The binder covered a patch on the transcriptional antiterminator Rof from Oceanospirillales, made up of a helical face, a neighboring stretch of strand and the loops around them. Acidic and hydrophobic side chains lay side by side on the helix, while the strand offered a run of threonines.

Target sequence: MPDADPFILDCDLHDYLEIACLFHYRVRLILTDQAPVEGVARTTLTESGSREWLRLDIGSEHRDIELHRLKQLEVLTPNARFREVRFR

Starting sequence of the 63-residue minibinder: QIRLVRVKEERDGKRYRFIFYFEKDGEEYQLRVAFSANSPVDLDEAKRKLSFWMPLLEEAINQ

The two are predicted to dock like this:
């Protein structure tokens, strides 16, 4: 019974984002309509209307990436609990 | 030692979450636990989710 609507991220896939934030993994995000972005996963955020974001630290700044734009997350931190997650 | 300092509930029409905030040695950690949007959160599901996440939180903090 797949809820494969790209607008709503699966709970299991969301768990991988939370692990990355918990361990502060450096990740590379492959996005649907933008160049890849690389940074340290900090937290997830929810706005009204069910929009979810992943906050990435990039140097001294941050960037919030809406989850529905994620195609793939690669973990760059060595010895991480996972290496790669595909969202689409 | 790890202390639970705040719990925040987030609901919308498609997703239900609790955010647990923990503190250790002046640093704050959070866990956002997501549940199925198509069913009410029950106690057994909440217990299962916490059992999965608490060891991971402890590992991350104690690294």
């Amino acid at each position: 019974m797949p809820d494969a609507d790209p607008f709503i991220l699966d709970c299991d896939l969301h768990d991988y984002l939370e692990i990355a934030c918990l361990f502060h993994y450096r990740v590379r995000l492959i996005l649907t309509d933008q160049a890849p972005v690389e940074g340290v996963a900090r937290t997830t955020l929810t706005e009204s209307g069910s929009r979810e974001w992943l906050r990435l630290d990039i140097g001294s700044e941050h960037r919030d990436i809406e989850l529905h734009r994620l195609k793939q997350l690669e973990v760059l931190t060595p010895n991480a609990r996972f290496r790669e997650v595909r969202f689409r | 030692q790890i202390r639970l300092v705040r719990v925040k509930e987030e609901r919308d029409g498609k997703r239900y979450r609790f955010i647990f905030y923990f503190e250790k040695d002046g640093e704050e950690y959070q866990l956002r636990v997501a549940f199925s949007a198509n069913s009410p959160v029950d106690l057994d599901e909440a217990k299962r989710k916490l059992s999965f996440w608490m060891p991971l939180l402890e590992e991350a903090i104690n690294q």

At the outset, the binder's helix laid Trp53 against the target's Asp15, Glu18 and Ile19, and Ala60 against its Leu22 and Phe23. The binder's sheet and an adjoining loop made hydrogen bonds to the target's strand and nearby residues.

All structures here were computed, and the effect of each swap was inferred from how a predictive model rated the interface, with nothing measured. Each variant was built on the best design so far, the incumbent, and compared with it. Swapped residues always belong to the binder, and the residues they touch to the target.

The first variant, D12N, changed a loop aspartate that lay against Ser50 and hydrogen-bonded to it. The swap was expected to enhance affinity greatly, and the variant became the incumbent. Asn12 rested against Thr46 and Ser50 and bonded to the backbone of Glu47 and Ser50. An amide can donate hydrogen bonds where a carboxylate only accepts them, and shedding a negative charge probably helped near the target's Glu47 and Glu52.

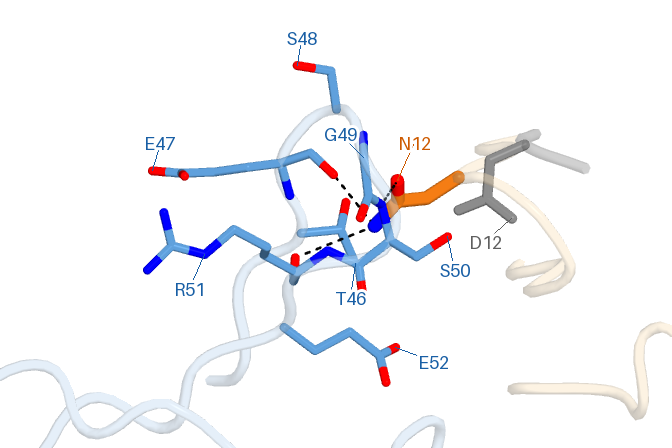
D12N beside the target's Thr46 through Glu52, with the old side chain gray, the new one orange and target residues blue. Throughout, dashed lines are the polar contacts of just the one model drawn; the text follows the consensus of the predictions, so the two can differ.

E10F replaced a loop glutamate that hydrogen-bonded to Thr46. This variant was a poorer predicted binder. Phe10 found no lasting partner, the binder moved, and its Asn12 lost a backbone bond to the target's Ser50. The ring apparently offered nothing in exchange for the polar contact.

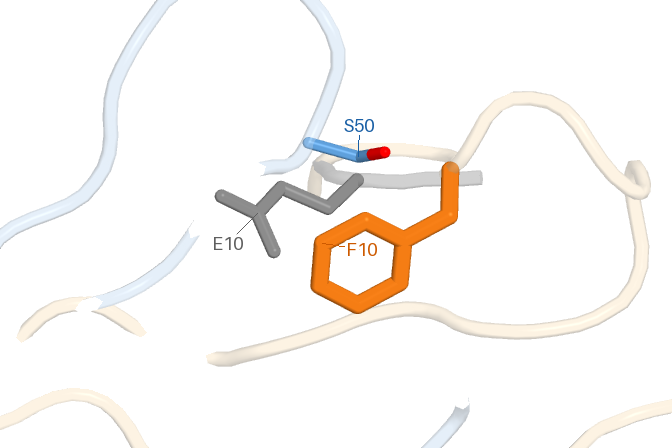
E10F near the target's Ser50, with the old binder overlaid on the new pose.

N12H/S36W altered the asparagine bonded to Glu47 and Ser50, along with a serine that grazed Cys11. A large drop in affinity was predicted. Trp36 settled against Cys11, but His12 only brushed Thr46. Losing the asparagine's hydrogen bonds was a plausible cause, though neither swap was tried alone.

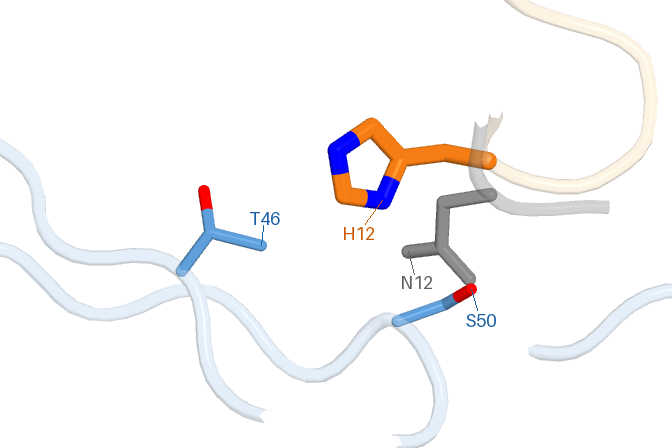
N12H by the target's Thr46 and Ser50, with the old binder overlaid on the new pose.

F35W/A60Y enlarged a phenylalanine just within reach of Cys11 and the alanine lying against Leu22 and Phe23. The result was a much poorer predicted binder, for which no reliable placement emerged. Tyrosine may have been too large for the alanine's niche, or tryptophan may have disturbed the binder's sheet.

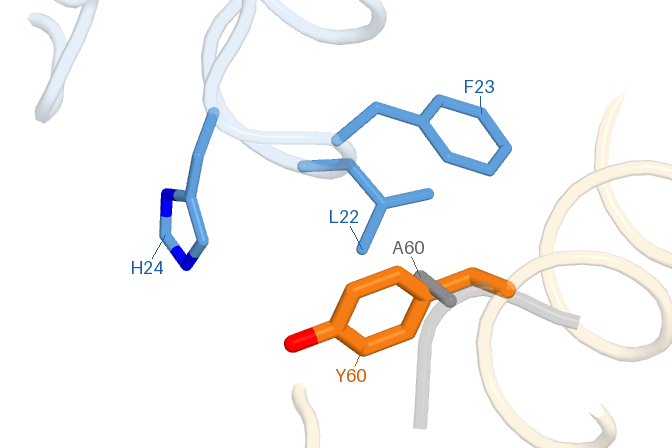
A60Y beside the target's Leu22, Phe23 and His24.

L56F changed a helix leucine in contact with Phe23 and Arg81. It was expected to reduce affinity sharply. The complex could not be modelled with confidence, so crowding by the larger ring remained only a guess.

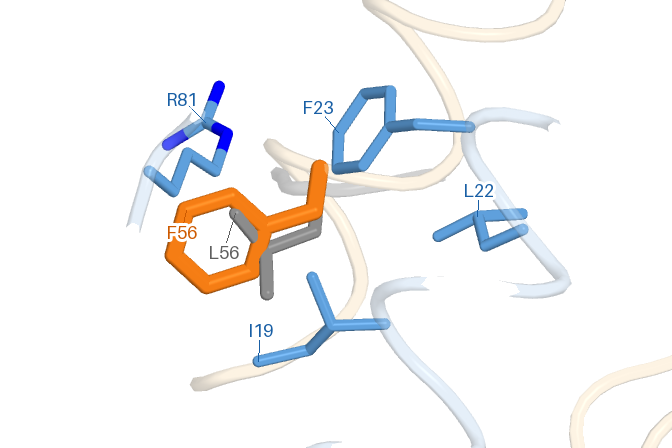
L56F among the target's Ile19, Leu22, Phe23 and Arg81.

F22L replaced a sheet phenylalanine that had no regular contact with the target. Predicted affinity fell steeply. The leucine made none either, but the binder repositioned, and its Asn12 and Arg17 lost bonds to the target's Ser50 and Thr44, respectively. The ring may have supported the binder's own fold.

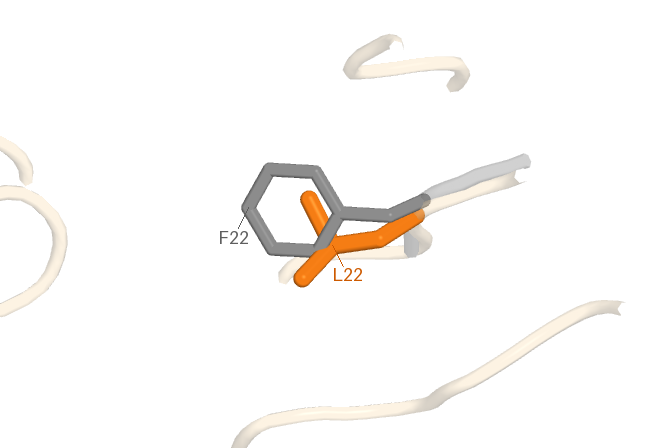
F22L, with the old binder overlaid on the new pose and no target residue near enough to show.

E10F/L31I again replaced the glutamate bonded to Thr46, this time together with a sheet leucine that touched Leu22. The pair gave a better predicted binder and became the incumbent. Phe10 still lacked a partner, but Ile31 met both Glu18 and Leu22. In the adjusted pose, the binder's Phe22 reached the target's Leu22, and its Glu27 formed a hydrogen bond with the target's His24 and a salt bridge with Arg42. Since E10F alone had been unfavorable, the gain probably came from isoleucine, whose branched shape suits a strand, though L31I was never tried alone.

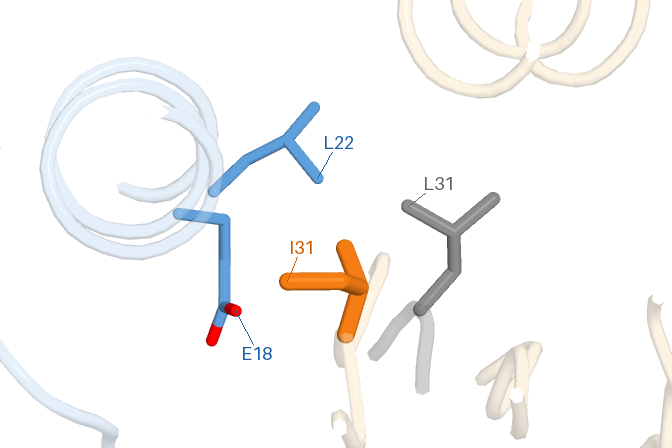
L31I against the target's Glu18 and Leu22.

W53L exchanged the tryptophan that hydrogen-bonded to Asp15 and lay across Asp15, Glu18 and Ile19. The swap was expected to reduce affinity. Leu53 only skimmed those residues and Leu22, and the binder shifted. Leucine has neither the indole's breadth nor its hydrogen-bond donor, and both likely suited this partly acidic surface.

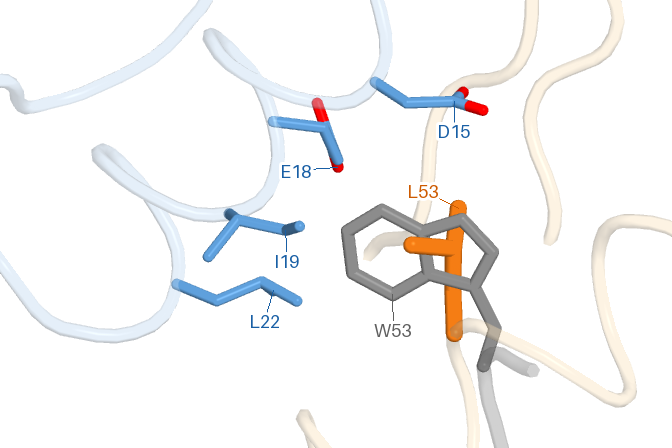
W53L facing the target's Asp15, Glu18, Ile19 and Leu22.

R11K changed a loop arginine with no consistent partner. Predicted affinity was essentially unchanged, and the incumbent stayed. Lys11 touched Ser50 and bonded to its backbone, but a flexible contact at the rim seemed to add little.

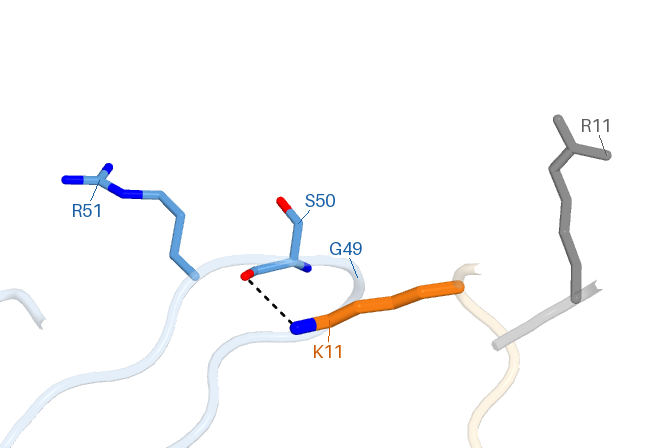
R11K near the target's Gly49, Ser50 and Arg51, with the old binder overlaid on the new pose.

L56F returned on the newer incumbent, where the leucine touched Ile19 and Arg81. It was again a far poorer predicted binder. Phe56 contacted Ile19, Phe23 and Arg81, but the binder's Glu27 lost its links to the target's His24 and Arg42. Both results were consistent with a site too tight for an aromatic ring.

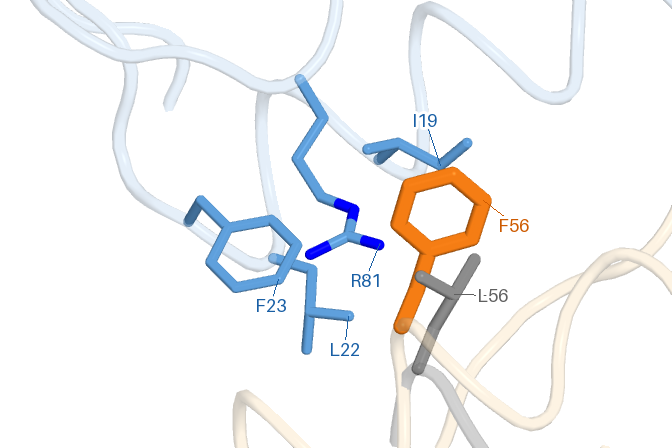
L56F in the newer background, with the target's Ile19, Leu22, Phe23 and Arg81.

V5K put a charge in place of a strand valine that did not engage the target. Affinity was expected to decline. Lys5 also stayed clear, while the contacts made by the binder's Phe22 and Glu27 lapsed. Direct contacts did not explain this, although valine is the better strand former.

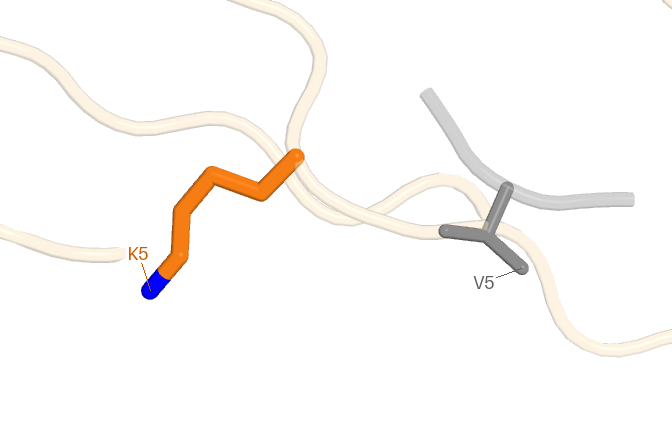
V5K, with the old binder overlaid on the new pose and no target residue in range.

R17T/A34L replaced an arginine hydrogen-bonded to Thr46 and an alanine touching Cys11. The variant was neither a better nor a poorer predicted binder, and was set aside. Thr17 lost hold of the target, while Leu34 reached His14 as well as Cys11. The effects may have cancelled, or both may have been small.

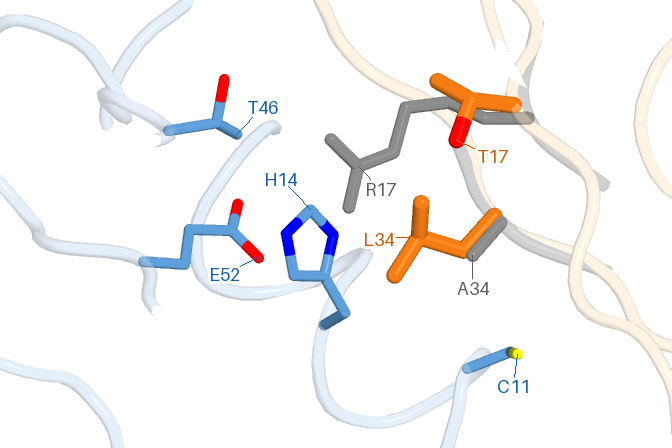
R17T/A34L with the target's Cys11, His14, Thr46 and Glu52.

K14Y/F35V changed a loop lysine without a partner and the phenylalanine that grazed Cys11. Together they were expected to reduce affinity substantially. Tyr14 remained unengaged and Val35 marginal, while the binder's Glu45 came close to the target's like-charged Asp12. That repulsion, or poorer packing within the binder, could have contributed.

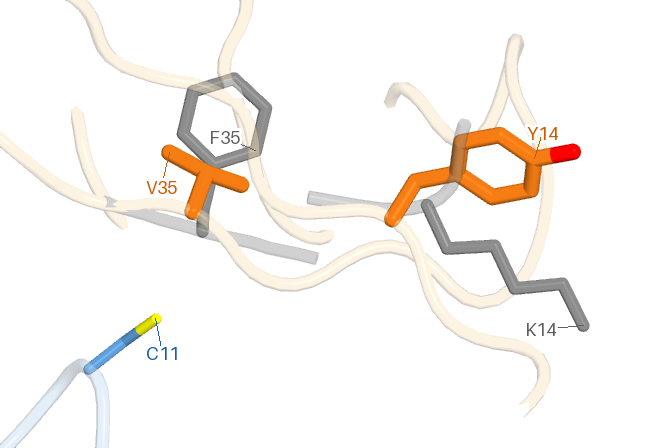
K14Y/F35V with the target's Cys11.

R17T/W53L removed both the arginine bonded to Thr46 and the tryptophan spanning Asp15, Glu18 and Ile19. This made a far poorer predicted binder. Both new side chains had only glancing contact with the target. The loss exceeded that from W53L alone, suggesting that Arg17 mattered, at least once the tryptophan was gone.

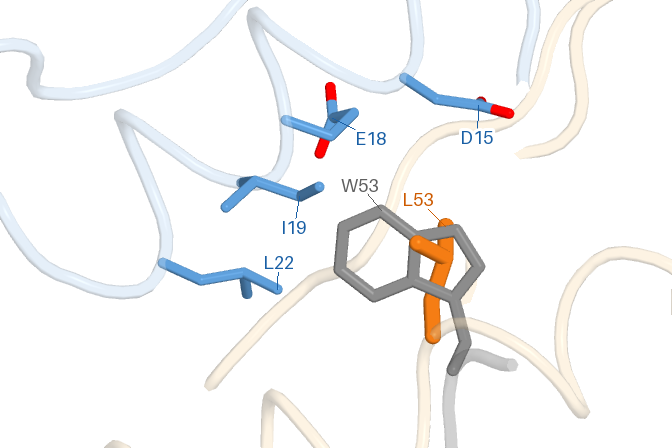
W53L of the R17T/W53L pair, by the target's Asp15, Glu18, Ile19 and Leu22.

F35V/S36P swapped neighboring strand residues, each in faint contact with Cys11. The expected loss of affinity was large. Pro36 rested against Cys11 and Val35 remained peripheral, while the binder's Phe22 and Glu27 lost contacts. Proline lacks a backbone hydrogen-bond donor and may have distorted the strand, though removing Phe35 could also have been responsible.

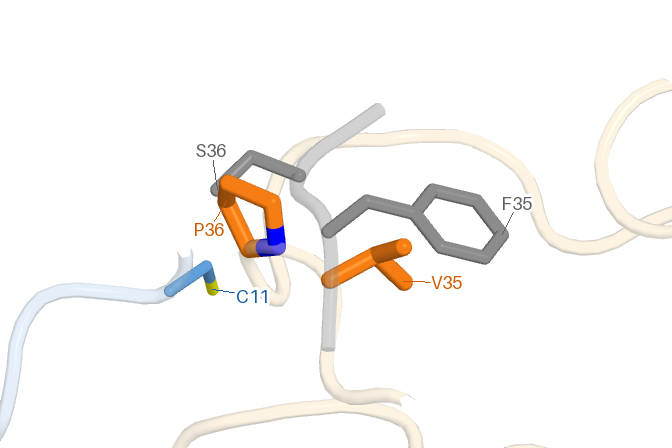
F35V/S36P next to the target's Cys11.

F35I/R48H changed the same phenylalanine near Cys11, plus a helix arginine that formed a salt bridge with Asp12. Predicted binding was much weaker. Ile35 hardly reached Cys11, His48 held no partner, and the binder moved. A shorter, mostly neutral histidine probably could not stand in for arginine, but its share of the loss was unclear.

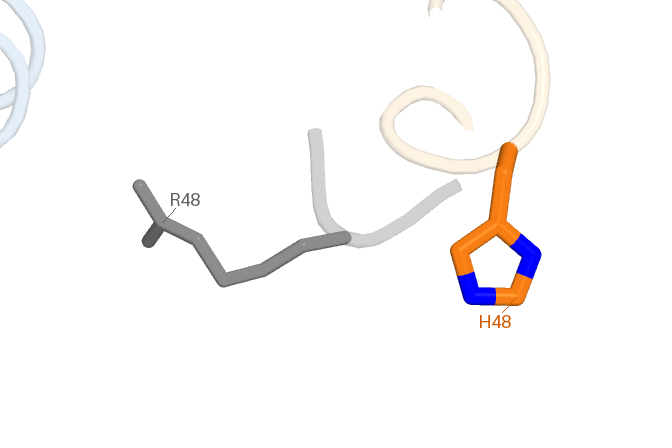
R48H, with the old binder overlaid on the new pose and no target residue near enough to draw.

Y29K/Q30F replaced a tyrosine that lay against Leu22 and His24 and bonded to the latter, and a glutamine that brushed Glu18 and Thr43. The pair was expected to reduce affinity markedly. Lys29 scarcely met His24, Phe30 found no stable contact, and the binder's Glu27 lost its partners. The missing tyrosine, which had combined nonpolar cover with a hydrogen bond, was a likely contributor.

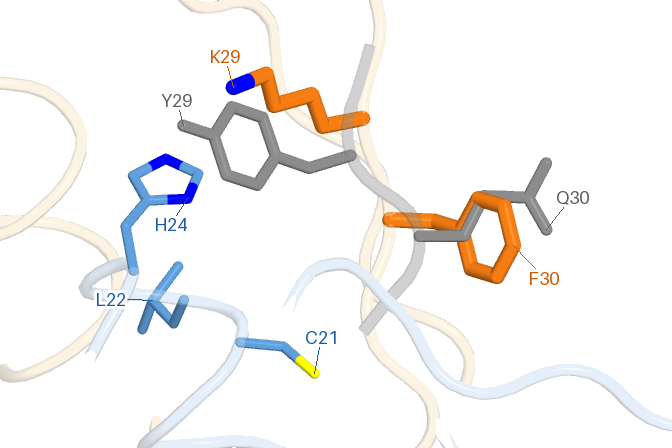
Y29K/Q30F near the target's Cys21, Leu22 and His24.

K47M/W53L altered a helix lysine with no partner and the tryptophan over Asp15, Glu18 and Ile19. It proved a much poorer predicted binder. Met47 made no lasting contact, and Leu53 kept only Ile19. Losing the indole probably hurt again, but the contacts did not explain why the drop exceeded that from W53L alone.

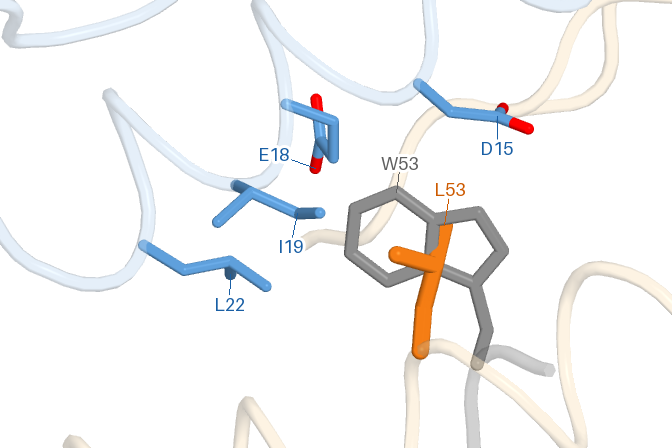
W53L of the K47M/W53L pair, opposite the target's Asp15, Glu18, Ile19 and Leu22.

I31E put an acid in place of the isoleucine touching Glu18 and Leu22. Affinity was expected to fall sharply. Glu31 left both residues and only grazed His24 as the binder shifted. A carboxylate was presumably ill suited to a spot between a leucine and another acid.

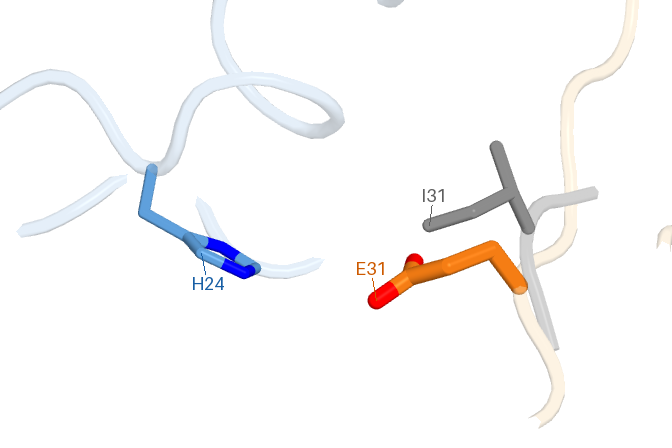
I31E near the target's His24, with the old binder overlaid on the new pose.

The best design overall was therefore E10F/D12N/L31I, a far better predicted binder than the starting design, with a confidently modelled interface.

Final sequence: QIRLVRVKEFRNGKRYRFIFYFEKDGEEYQIRVAFSANSPVDLDEAKRKLSFWMPLLEEAINQ

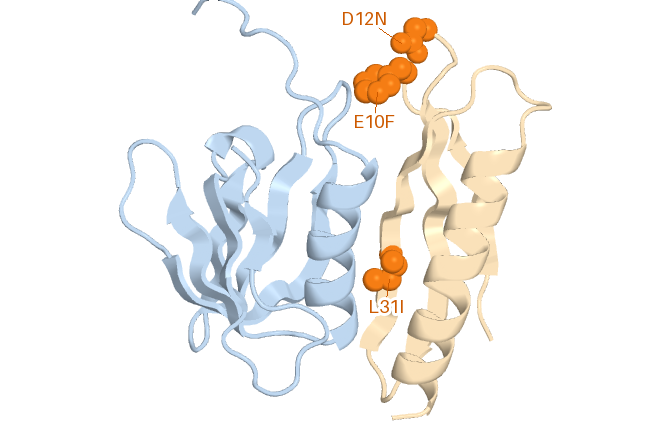
The final complex, with the target pale blue, the binder pale orange and the side chains that differ from the start as orange spheres.

The predictions favored close-fitting cover of the target's Ile19, Leu22 and Phe23, ringed by polar contacts. On the binder's helix, this meant tryptophan at 53, reaching Ile19 while bonding to the target's Asp15, leucine rather than phenylalanine at 56, and probably a small residue at 60. On its sheet, it meant a branched nonpolar side chain at 31, phenylalanine at 22 and probably tyrosine at 29.

Around this center, the final model paired the binder's Arg48 and Lys49 with the target's acidic Asp12 and Asp15 patch, Glu27 with the target's His24 and Arg42, and Glu59 with its Arg81, though none of these binder residues was varied alone. The binder's Arg17 and Arg32 bonded to the target's threonine-rich strand. At binder position 12, neutral asparagine was strongly preferred to aspartate, although its contacts did not feature in the final interface, and Phe10 appeared to be a passenger.

The predictions argued against acids at binder positions 12 and 31, added bulk at 56 and trading Trp53 for leucine. They also urged care with residues that had little target contact, since V5K and every paired swap involving the binder's Phe35 were expected to reduce affinity.